Client: The target is Ribonuclease P protein component 4 from Cuniculiplasma, possibly just one domain of it. The binder is a nanobody, and both chains are numbered sequentially.
Target: MKPNKNETRNVALKRIDYLYNLMNSESVVPKSEIVKQIEKLSVRFDITLSKNIKRSYCKNCKYPYEHNYRLRIKKGKVLVTCLNCNNIRRFDISH
Starting nanobody: DVQLQASGGGSVQAGGSLRLSCVASQNISNIDLMGWYRQVPGSQRERVALIFGTLPYYAGSVEGRFTISRDNAKNSIYLQMNNLKPEDSAVYYCRAKDYGDYWGQGTQVTVSS

Here is the predicted structure of the unmutated complex.
């Protein structure tokens, strides 16, 4: 018997929350692998990640920002530079 | 529509500490930008400290002395202000910015030398 989509999405949501907490703790798994698992669940189950999760890691290198970032605010945009890989992401927060 | 209520202002001597609180009327985990601004009469409102998601940002004049924090369970953000200086005297406003732009009422901070 297959679980319905809501049941499997609810399990995936709980797993994403667990992985997010694991990402913020000491762990034997490289943190970039934890982030990749979160993204995989998000795509597989059509889950929109919360902004707390989306804003917490670099999409280029998949490593959590933690303390390794520079944030600037410029003309209705937030610019986040990853100090691990030097990628810059721009987020529109105007108008 | 997000309603914000700021509190925790007061009078302290230079070197003292205050903790400001801002309570939102709804869940804040999906609000992109929250933070604190301040204004002295006759001047523009200036950024003091912001949280973008989980990433804090500080104005240079307060970095190392102020700490912004976010407690999503209490729908609140806080500003811990240490080693206060007379120059920090102002009305402090909290802000939430996503699609809308919402401001709390001010709370007065007065630092005497």
């Amino acid at each position: 018997m297959k679980p319905n989509k809501n049941e499997t999405r609810n399990v995936a949501l709980k797993r994403i929350d667990y992985l997010y907490n694991l990402m913020n703790s000491e762990s034997v798994v490289p943190k970039s692998e934890i982030v990749k698992q979160i993204e995989k669940l998000s795509v597989r189950f059509d889950i929109t990640l919360s902004k707390n999760i989306k804003r917490s890691y670099c999409k280029n290198c998949k490593y959590p920002y933690e303390h390794n970032y520079r944030l600037r605010i410029k003309k209705g945009k937030v610019l986040v530079t990853c100090l691990n890989c030097n990628n810059i992401r721009r987020f529109d927060i105007s108008h | 529509d997000v309603q914000l209520q700021a509190s925790g202002g007061g009078s302290v001597q230079a070197g003292g500490s205050l903790r400001l609180s801002c309570v939102a009327s709804q869940n804040i985990s999906n609000i992109d930008l929250m933070g604190w601004y301040r204004q002295v009469p006759g001047s523009q409102r200036e950024r003091v400290a912001l949280i973008f998601g989980t990433l804090p940002y500080y104005a240079g004049s307060v970095e190392g002395r102020f700490t912004i924090s976010r407690d999503n369970a209490k729908n609140s953000i806080y500003l811990q202000m240490n080693n206060l200086k007379p120059e920090d005297s102002a009305v402090y406003y909290c802000r939430a910015k996503d699609y809308g732009d919402y401001w709390g009422q001010g709370t007065q901070v007065t630092v005497s030398s």
What is this target, and where does the nanobody sit?

Consultant: It is a protein subunit of RNase P, the enzyme that trims the 5′ end of precursor tRNA. The modelled site joins a helix carrying K51, N52 and R55 to a neighbouring sheet with a greasy face: L71, I73, V78, V80 and F91, edged by Y65 and Y69. In the starting design, CDR2 covers the sheet: F52 spans R55, L71, V78, V80 and F91, L55 reaches Y65, Y69, L71 and V80, and L50 and Y57 meet I73. In CDR1, D32 forms a salt bridge with K51 and R55, and D98 in CDR3 also pairs with K51. Every structure and ranking here is computed; nobody has made these nanobodies or tested their binding.

Client: Begin with CDR2, at the residue facing the helix. What about T54→F?

Consultant: It ranks worse, so the starting design remains the running best. T54 is a small side chain resting against the target's N52. The modelled position of F54 can't be trusted, so its new contacts are unknown. A likely reason is that a bulky, greasy ring suits this polar neighbour poorly.

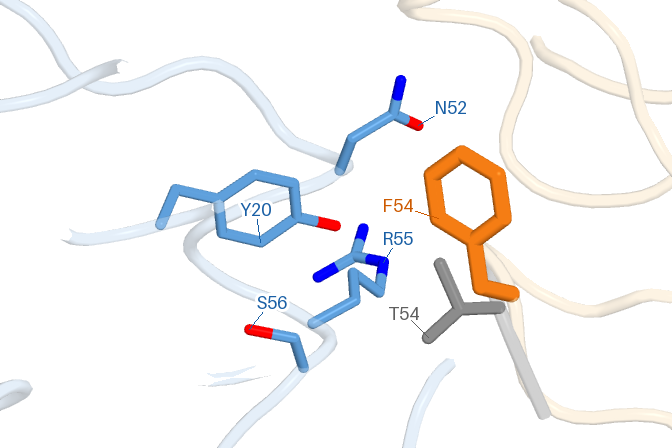
T54→F in close-up, with the old side chain gray, the new one orange, and target residues Y20, N52, R55 and S56 blue. Each close-up shows one of several predicted models, with close polar atoms joined by dashes; the text goes by what most predictions agree on, which may be fewer bonds.

Client: And L50→H, at the start of CDR2?

Consultant: This variant ranks far worse and is dropped. L50 lies against I73 on the target's sheet, a contact between two hydrocarbon side chains. H50 has no reliable modelled placement. Histidine is more polar, which probably makes it a poor partner for isoleucine.

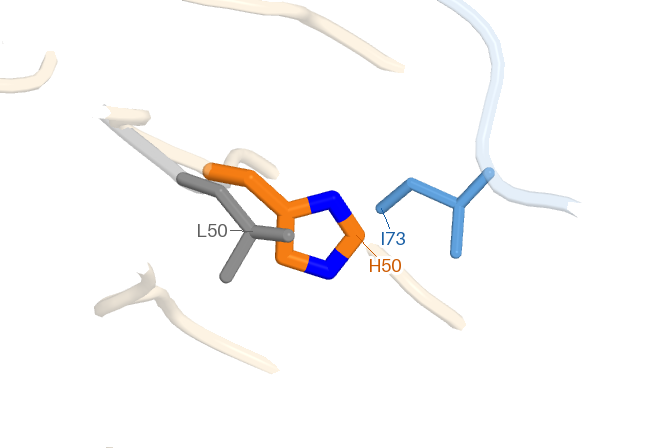
L50→H beside target residue I73.

Client: Suppose the replacement there stays greasy: L50→I?

Consultant: The ranking is about the same, and the running best keeps L50. I50 still rests against I73, which may be why little changes: one aliphatic side chain stands in for another of equal size. The model also loses the salt bridge between the binder's D98 and the target's K51, with no clear penalty.

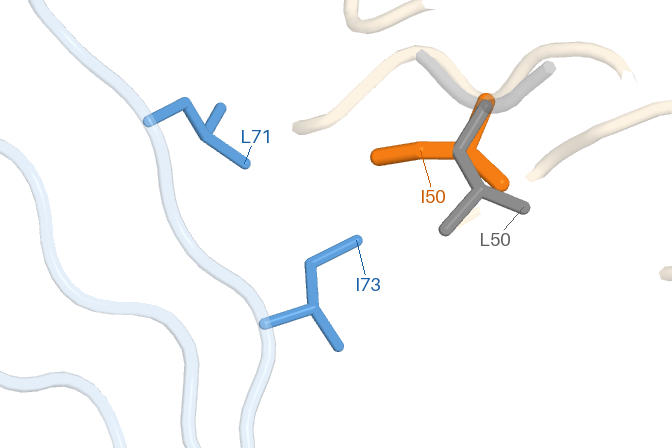
L50→I with target residues L71 and I73.

Client: What does a small polar residue do, L50→S?

Consultant: It ranks worse, and L50 stays. Serine is too short and polar to replace leucine's greasy surface against I73, which plausibly accounts for the drop. Its own pose is uncertain, so no replacement contact can be claimed.

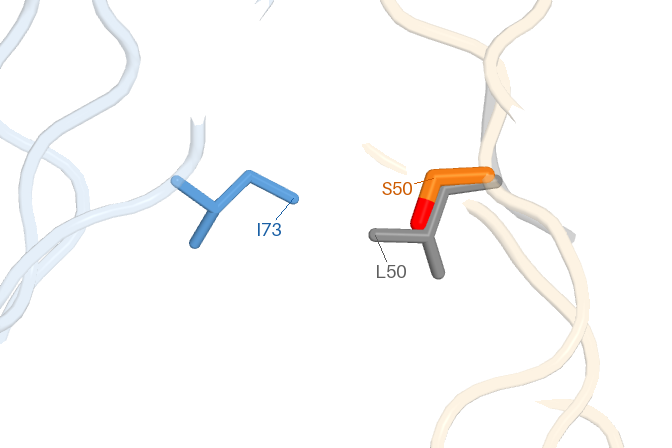
L50→S, laid onto the earlier design's pose, with target residue I73.

Client: Now two replacements together, T54→Y and L55→F. How does the pair do?

Consultant: Far worse, so neither is carried forward. Before the change, T54 touches N52, while L55 sits among Y65, Y69, L71 and V80. Neither new aromatic ring is placed with confidence. Added bulk may be the problem, but the pair can't show how much of the loss belongs to each residue.

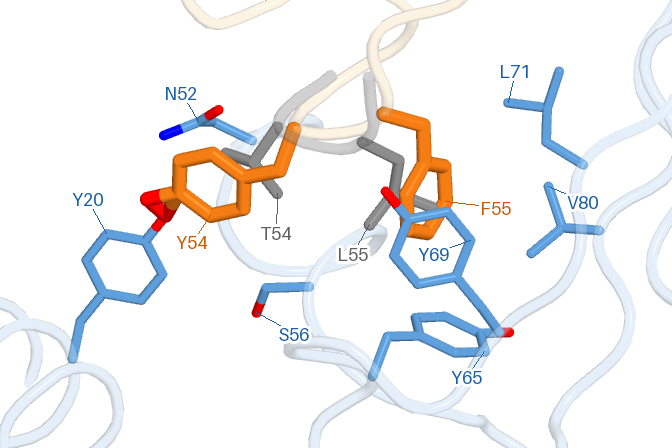
T54→Y and L55→F with target residues Y20, N52, S56, Y65, Y69, L71 and V80.

Client: F52 is the broad aromatic in the middle of CDR2. What about F52→I?

Consultant: This one ranks better and becomes the running best. I52 keeps V78 and F91 but gives up R55, L71 and V80. Elsewhere, the side chain of R95 in CDR3 gains a hydrogen bond to the backbone of the target's I93, while L50 loses I73 and D98 loses K51. On balance, these contacts don't explain the gain.

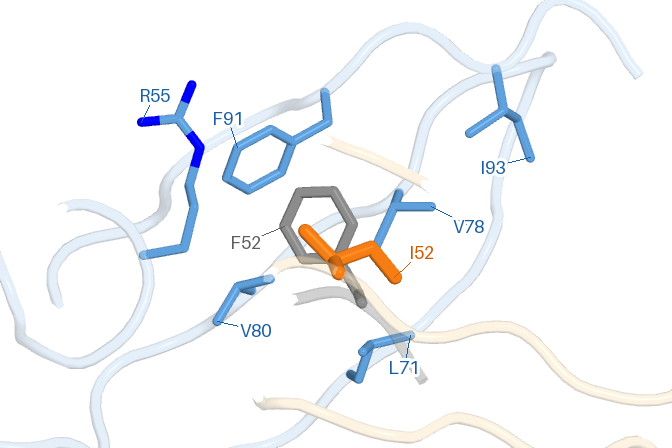
F52→I with target residues R55, L71, V78, V80, F91 and I93.

Client: With I52 in place, what does Y57→F do at the far end of CDR2?

Consultant: It ranks worse, and Y57 stays. The ring touches L71 and I73 both before and after, so the replacement removes only a hydroxyl. The model also loses a backbone-to-backbone hydrogen bond between the binder's S29 and the target's K51. That loss may contribute, though its link to residue 57 is unclear.

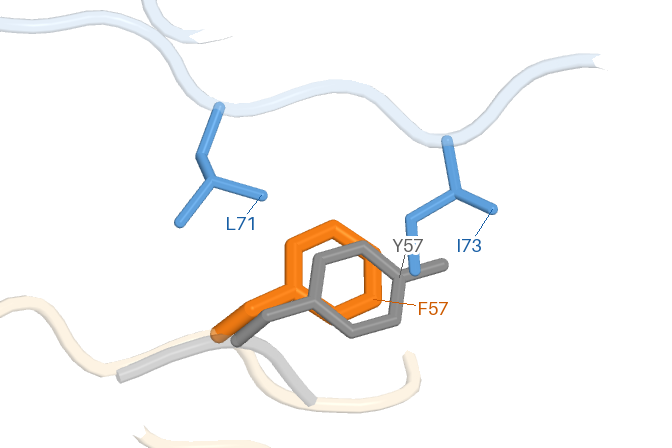
Y57→F with target residues L71 and I73.

Client: Back to the middle of the loop: I52→L?

Consultant: About the same, so I52 remains in the running best. L52 keeps F91, swaps V78 for R55, and T54 regains its contact with N52. Both side chains are aliphatic and equal in size, which fits the small effect.

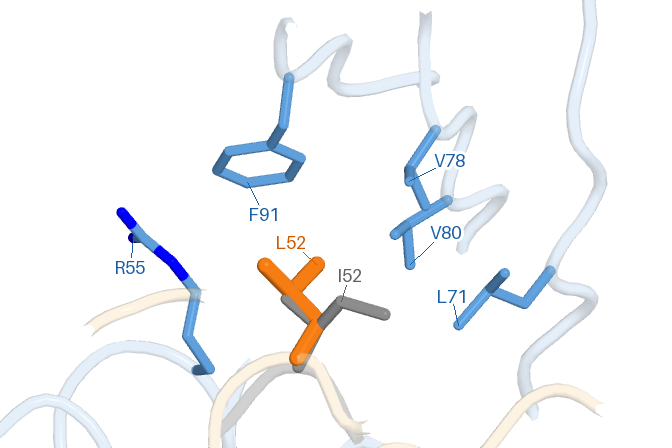
I52→L with target residues R55, L71, V78, V80 and F91.

Client: And T54→W?

Consultant: That variant ranks far worse and goes no further. In this background T54 makes only marginal contact with Y20, N52, R55 and S56. W54 has no dependable pose. Tryptophan is the largest side chain, and this position seems to have little room for one.

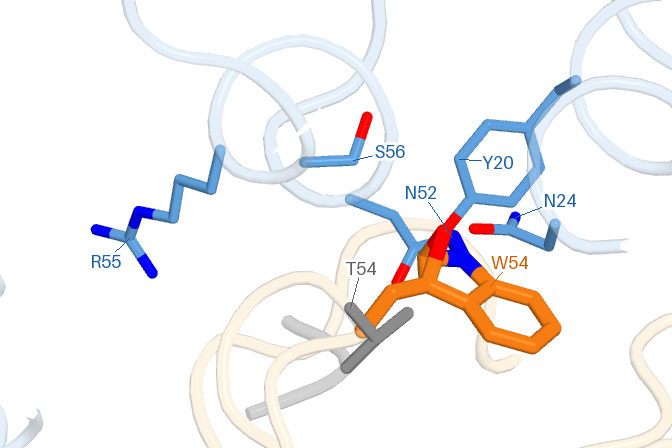
T54→W with target residues Y20, N24, N52, R55 and S56.

Client: Turning to CDR1, what about L33→E?

Consultant: Far worse; L33 stays. It rests against the target's I93, a greasy partner. Glutamate brings a negative charge that I93 can't satisfy, a probable reason for the fall. The model doesn't settle where E33 goes.

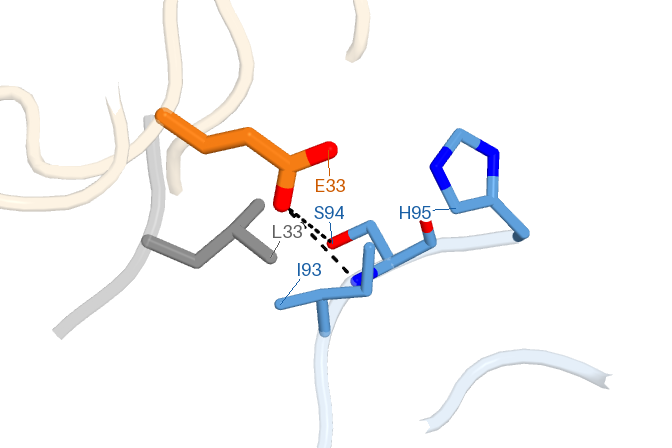
L33→E with target residues I93, S94 and H95.

Client: Still in CDR1, S29→R?

Consultant: It ranks worse, and the running best is unchanged. S29 has backbone-to-backbone hydrogen bonds with K51 and N52. R29 keeps only the one with N52, though its side chain gains a salt bridge with the target's D17. I52 also picks up L71, and T54 picks up N52 and S56. The lost backbone bond may matter, but the contacts as a whole don't explain the decline.

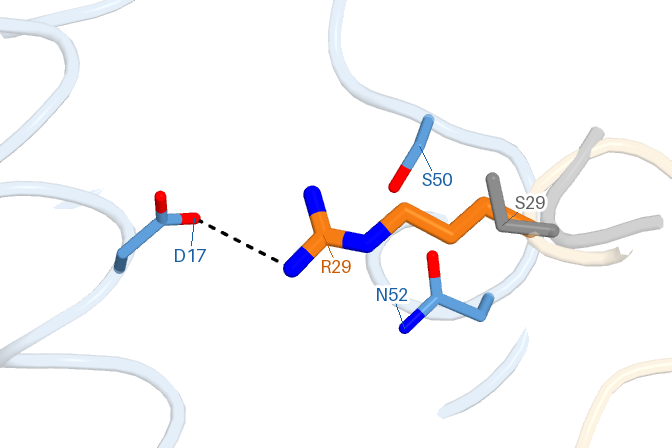
S29→R with target residues D17, S50 and N52.

Client: What happens with G53→L, beside the central CDR2 residue?

Consultant: This variant ranks worse, so G53 is kept. Glycine merely grazes K51, N52 and R55. L53 gains contact with R55 and F91, and I52 gains I73, but the whole pose shifts. S29 loses its backbone bond to K51, and D32 loses both its contact and its salt bridge with K51. The added bulk probably forces that shift.

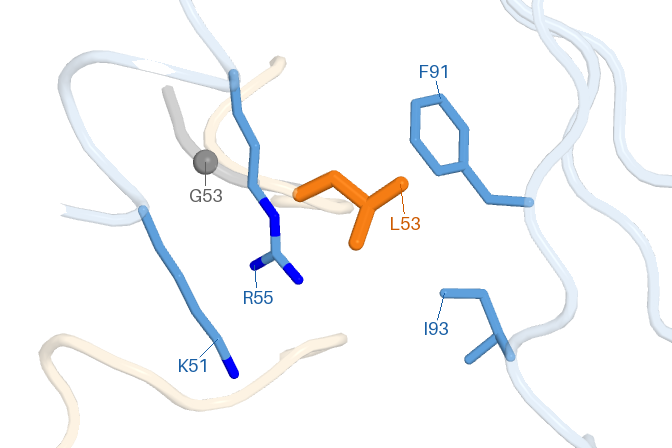
G53→L with target residues K51, R55, F91 and I93.

Client: At the CDR1 position facing I93, how does L33→I compare?

Consultant: It ranks better and becomes the running best, now carrying I33 and I52. I33 still rests against I93. D32 gains contact with F91, while L55 loses V80. The swap preserves size and greasiness, so the contacts offer no firm reason for the improvement.

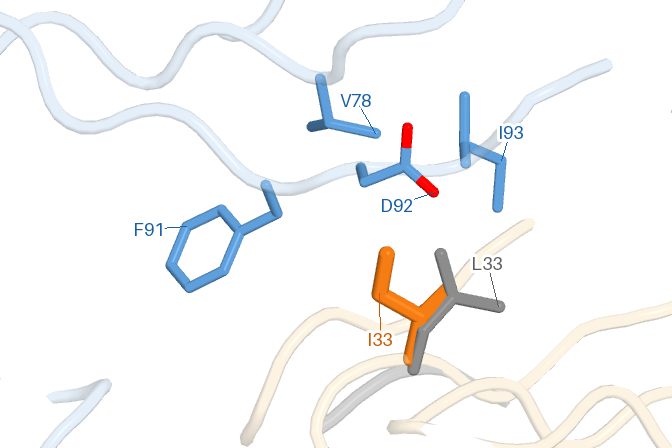
L33→I with target residues V78, F91, D92 and I93.

Client: Next, a pair: I52→L with G53→S?

Consultant: Together they rank worse and are set aside. I52 touches L71, V78 and F91 in this background; L52 keeps only F91. S53 rests against R55, where glycine had marginal contact. P56 gains a backbone hydrogen bond to Y69, but D32 loses F91. The pair alone can't say which replacement is responsible.

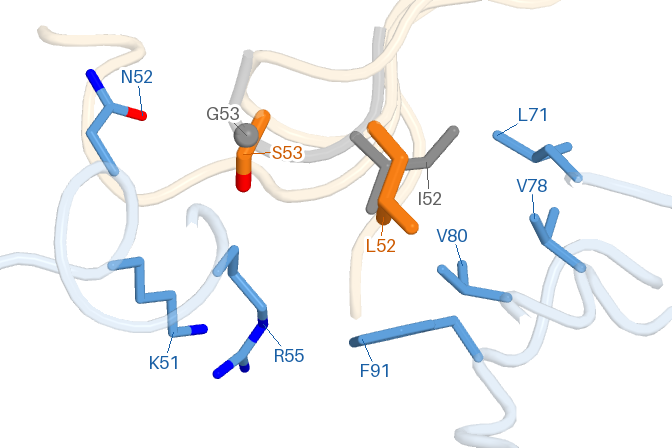
I52→L and G53→S with target residues K51, N52, R55, L71, V78, V80 and F91.

Client: Then what does I52→L do by itself here?

Consultant: It ranks better, and L52 joins I33 in the running best. Beside the pair, this implicates G53→S as the harmful part in this background. L52 meets R55 and F91 and gives up L71 and V78. Elsewhere, N30 gains a backbone hydrogen bond to K51, L50 regains I73 and T54 regains N52. Those extra contacts may explain the gain, which didn't appear when residue 33 was leucine.

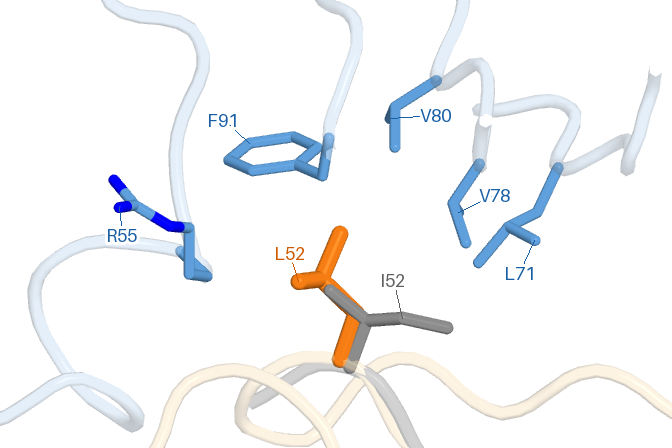
I52→L alone, with target residues R55, L71, V78, V80 and F91.

Client: Does Y57→F behave differently in this background?

Consultant: Yes: it now ranks about the same, though Y57 remains in the running best. Both rings touch L71 and I73. The aromatic surface survives, which is probably why the change is tolerated; the hydroxyl's value appears to depend on the rest of the design.

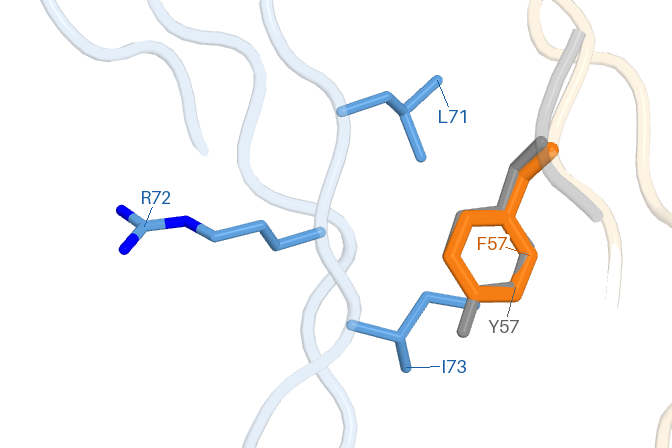
Y57→F with target residues L71, R72 and I73.

Client: And trimming the other CDR2 leucine, L55→V?

Consultant: Far worse, so L55 stays. It lies against the target's Y65 and Y69. Valine is greasy too but one carbon shorter, and may fail to fill the space beside those rings. Its modelled pose is too uncertain to confirm that.

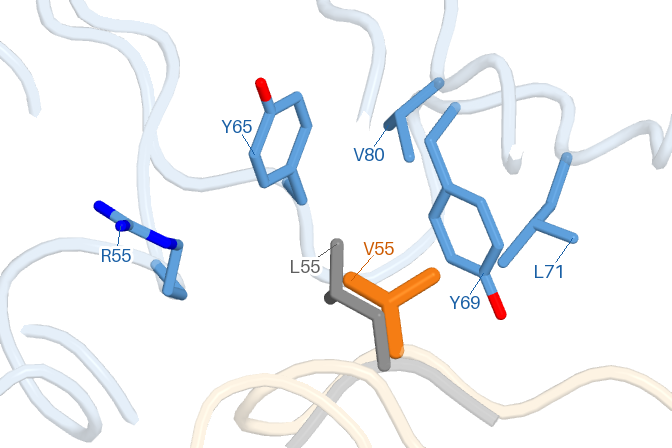
L55→V with target residues R55, Y65, Y69, L71 and V80.

Client: What about N30→S in CDR1 together with T54→G in CDR2?

Consultant: The pair ranks better and is carried forward. S30 keeps the backbone hydrogen bond to K51 that N30 makes. G54 only grazes N52, where threonine rests against it. A smaller residue 54 fits the poor showing of bulky ones, but no variant separates the two replacements, so the credit stays shared.

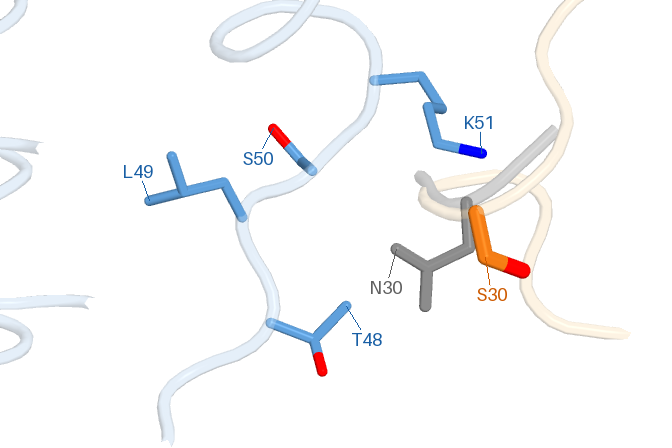
N30→S, from the variant that also carries T54→G, with target residues T48, L49, S50 and K51.

Client: So which design is the overall best?

Consultant: This last one, with S30, I33, L52 and G54. It ranks far better than the starting design, and its modelled interface is confident.
Best design: DVQLQASGGGSVQAGGSLRLSCVASQNISSIDIMGWYRQVPGSQRERVALILGGLPYYAGSVEGRFTISRDNAKNSIYLQMNNLKPEDSAVYYCRAKDYGDYWGQGTQVTVSS

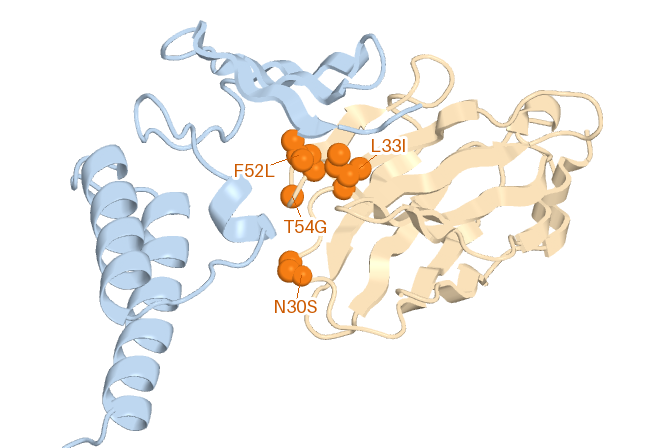
The whole modelled complex, target pale blue and nanobody pale orange, with the side chains that differ from the start shown as orange spheres.

Client: What does this target want from a binder?

Consultant: The predictions favor an aliphatic CDR2 over the sheet. Position 50 needs leucine or isoleucine against I73; histidine and serine both rank lower. Position 52 does better with isoleucine than phenylalanine, and leucine is better still once I33 is present. Position 55 should stay leucine beside Y65 and Y69: valine is far worse, and phenylalanine fails in a pair that leaves its own share unknown. Position 57 needs an aromatic ring on L71 and I73, with tyrosine the safer choice.

Near the helix, keep residue 54 small. Phenylalanine and tryptophan rank worse there, while glycine's benefit is tied to N30→S. Keep G53, since leucine ranks worse and serine appears harmful beside L52. Keep S29 rather than arginine. Position 33 wants a greasy side chain against I93, preferably isoleucine, and never a negative charge.

Charged and polar partners complete the modelled interface: D32 with K51 and R55, R47 with the backbone of H95, R70 and N72 with N52, R95 with the backbone of I93, and K97 with D92. No replacement tests those residues, so keeping them is a sensible default rather than a demonstrated need.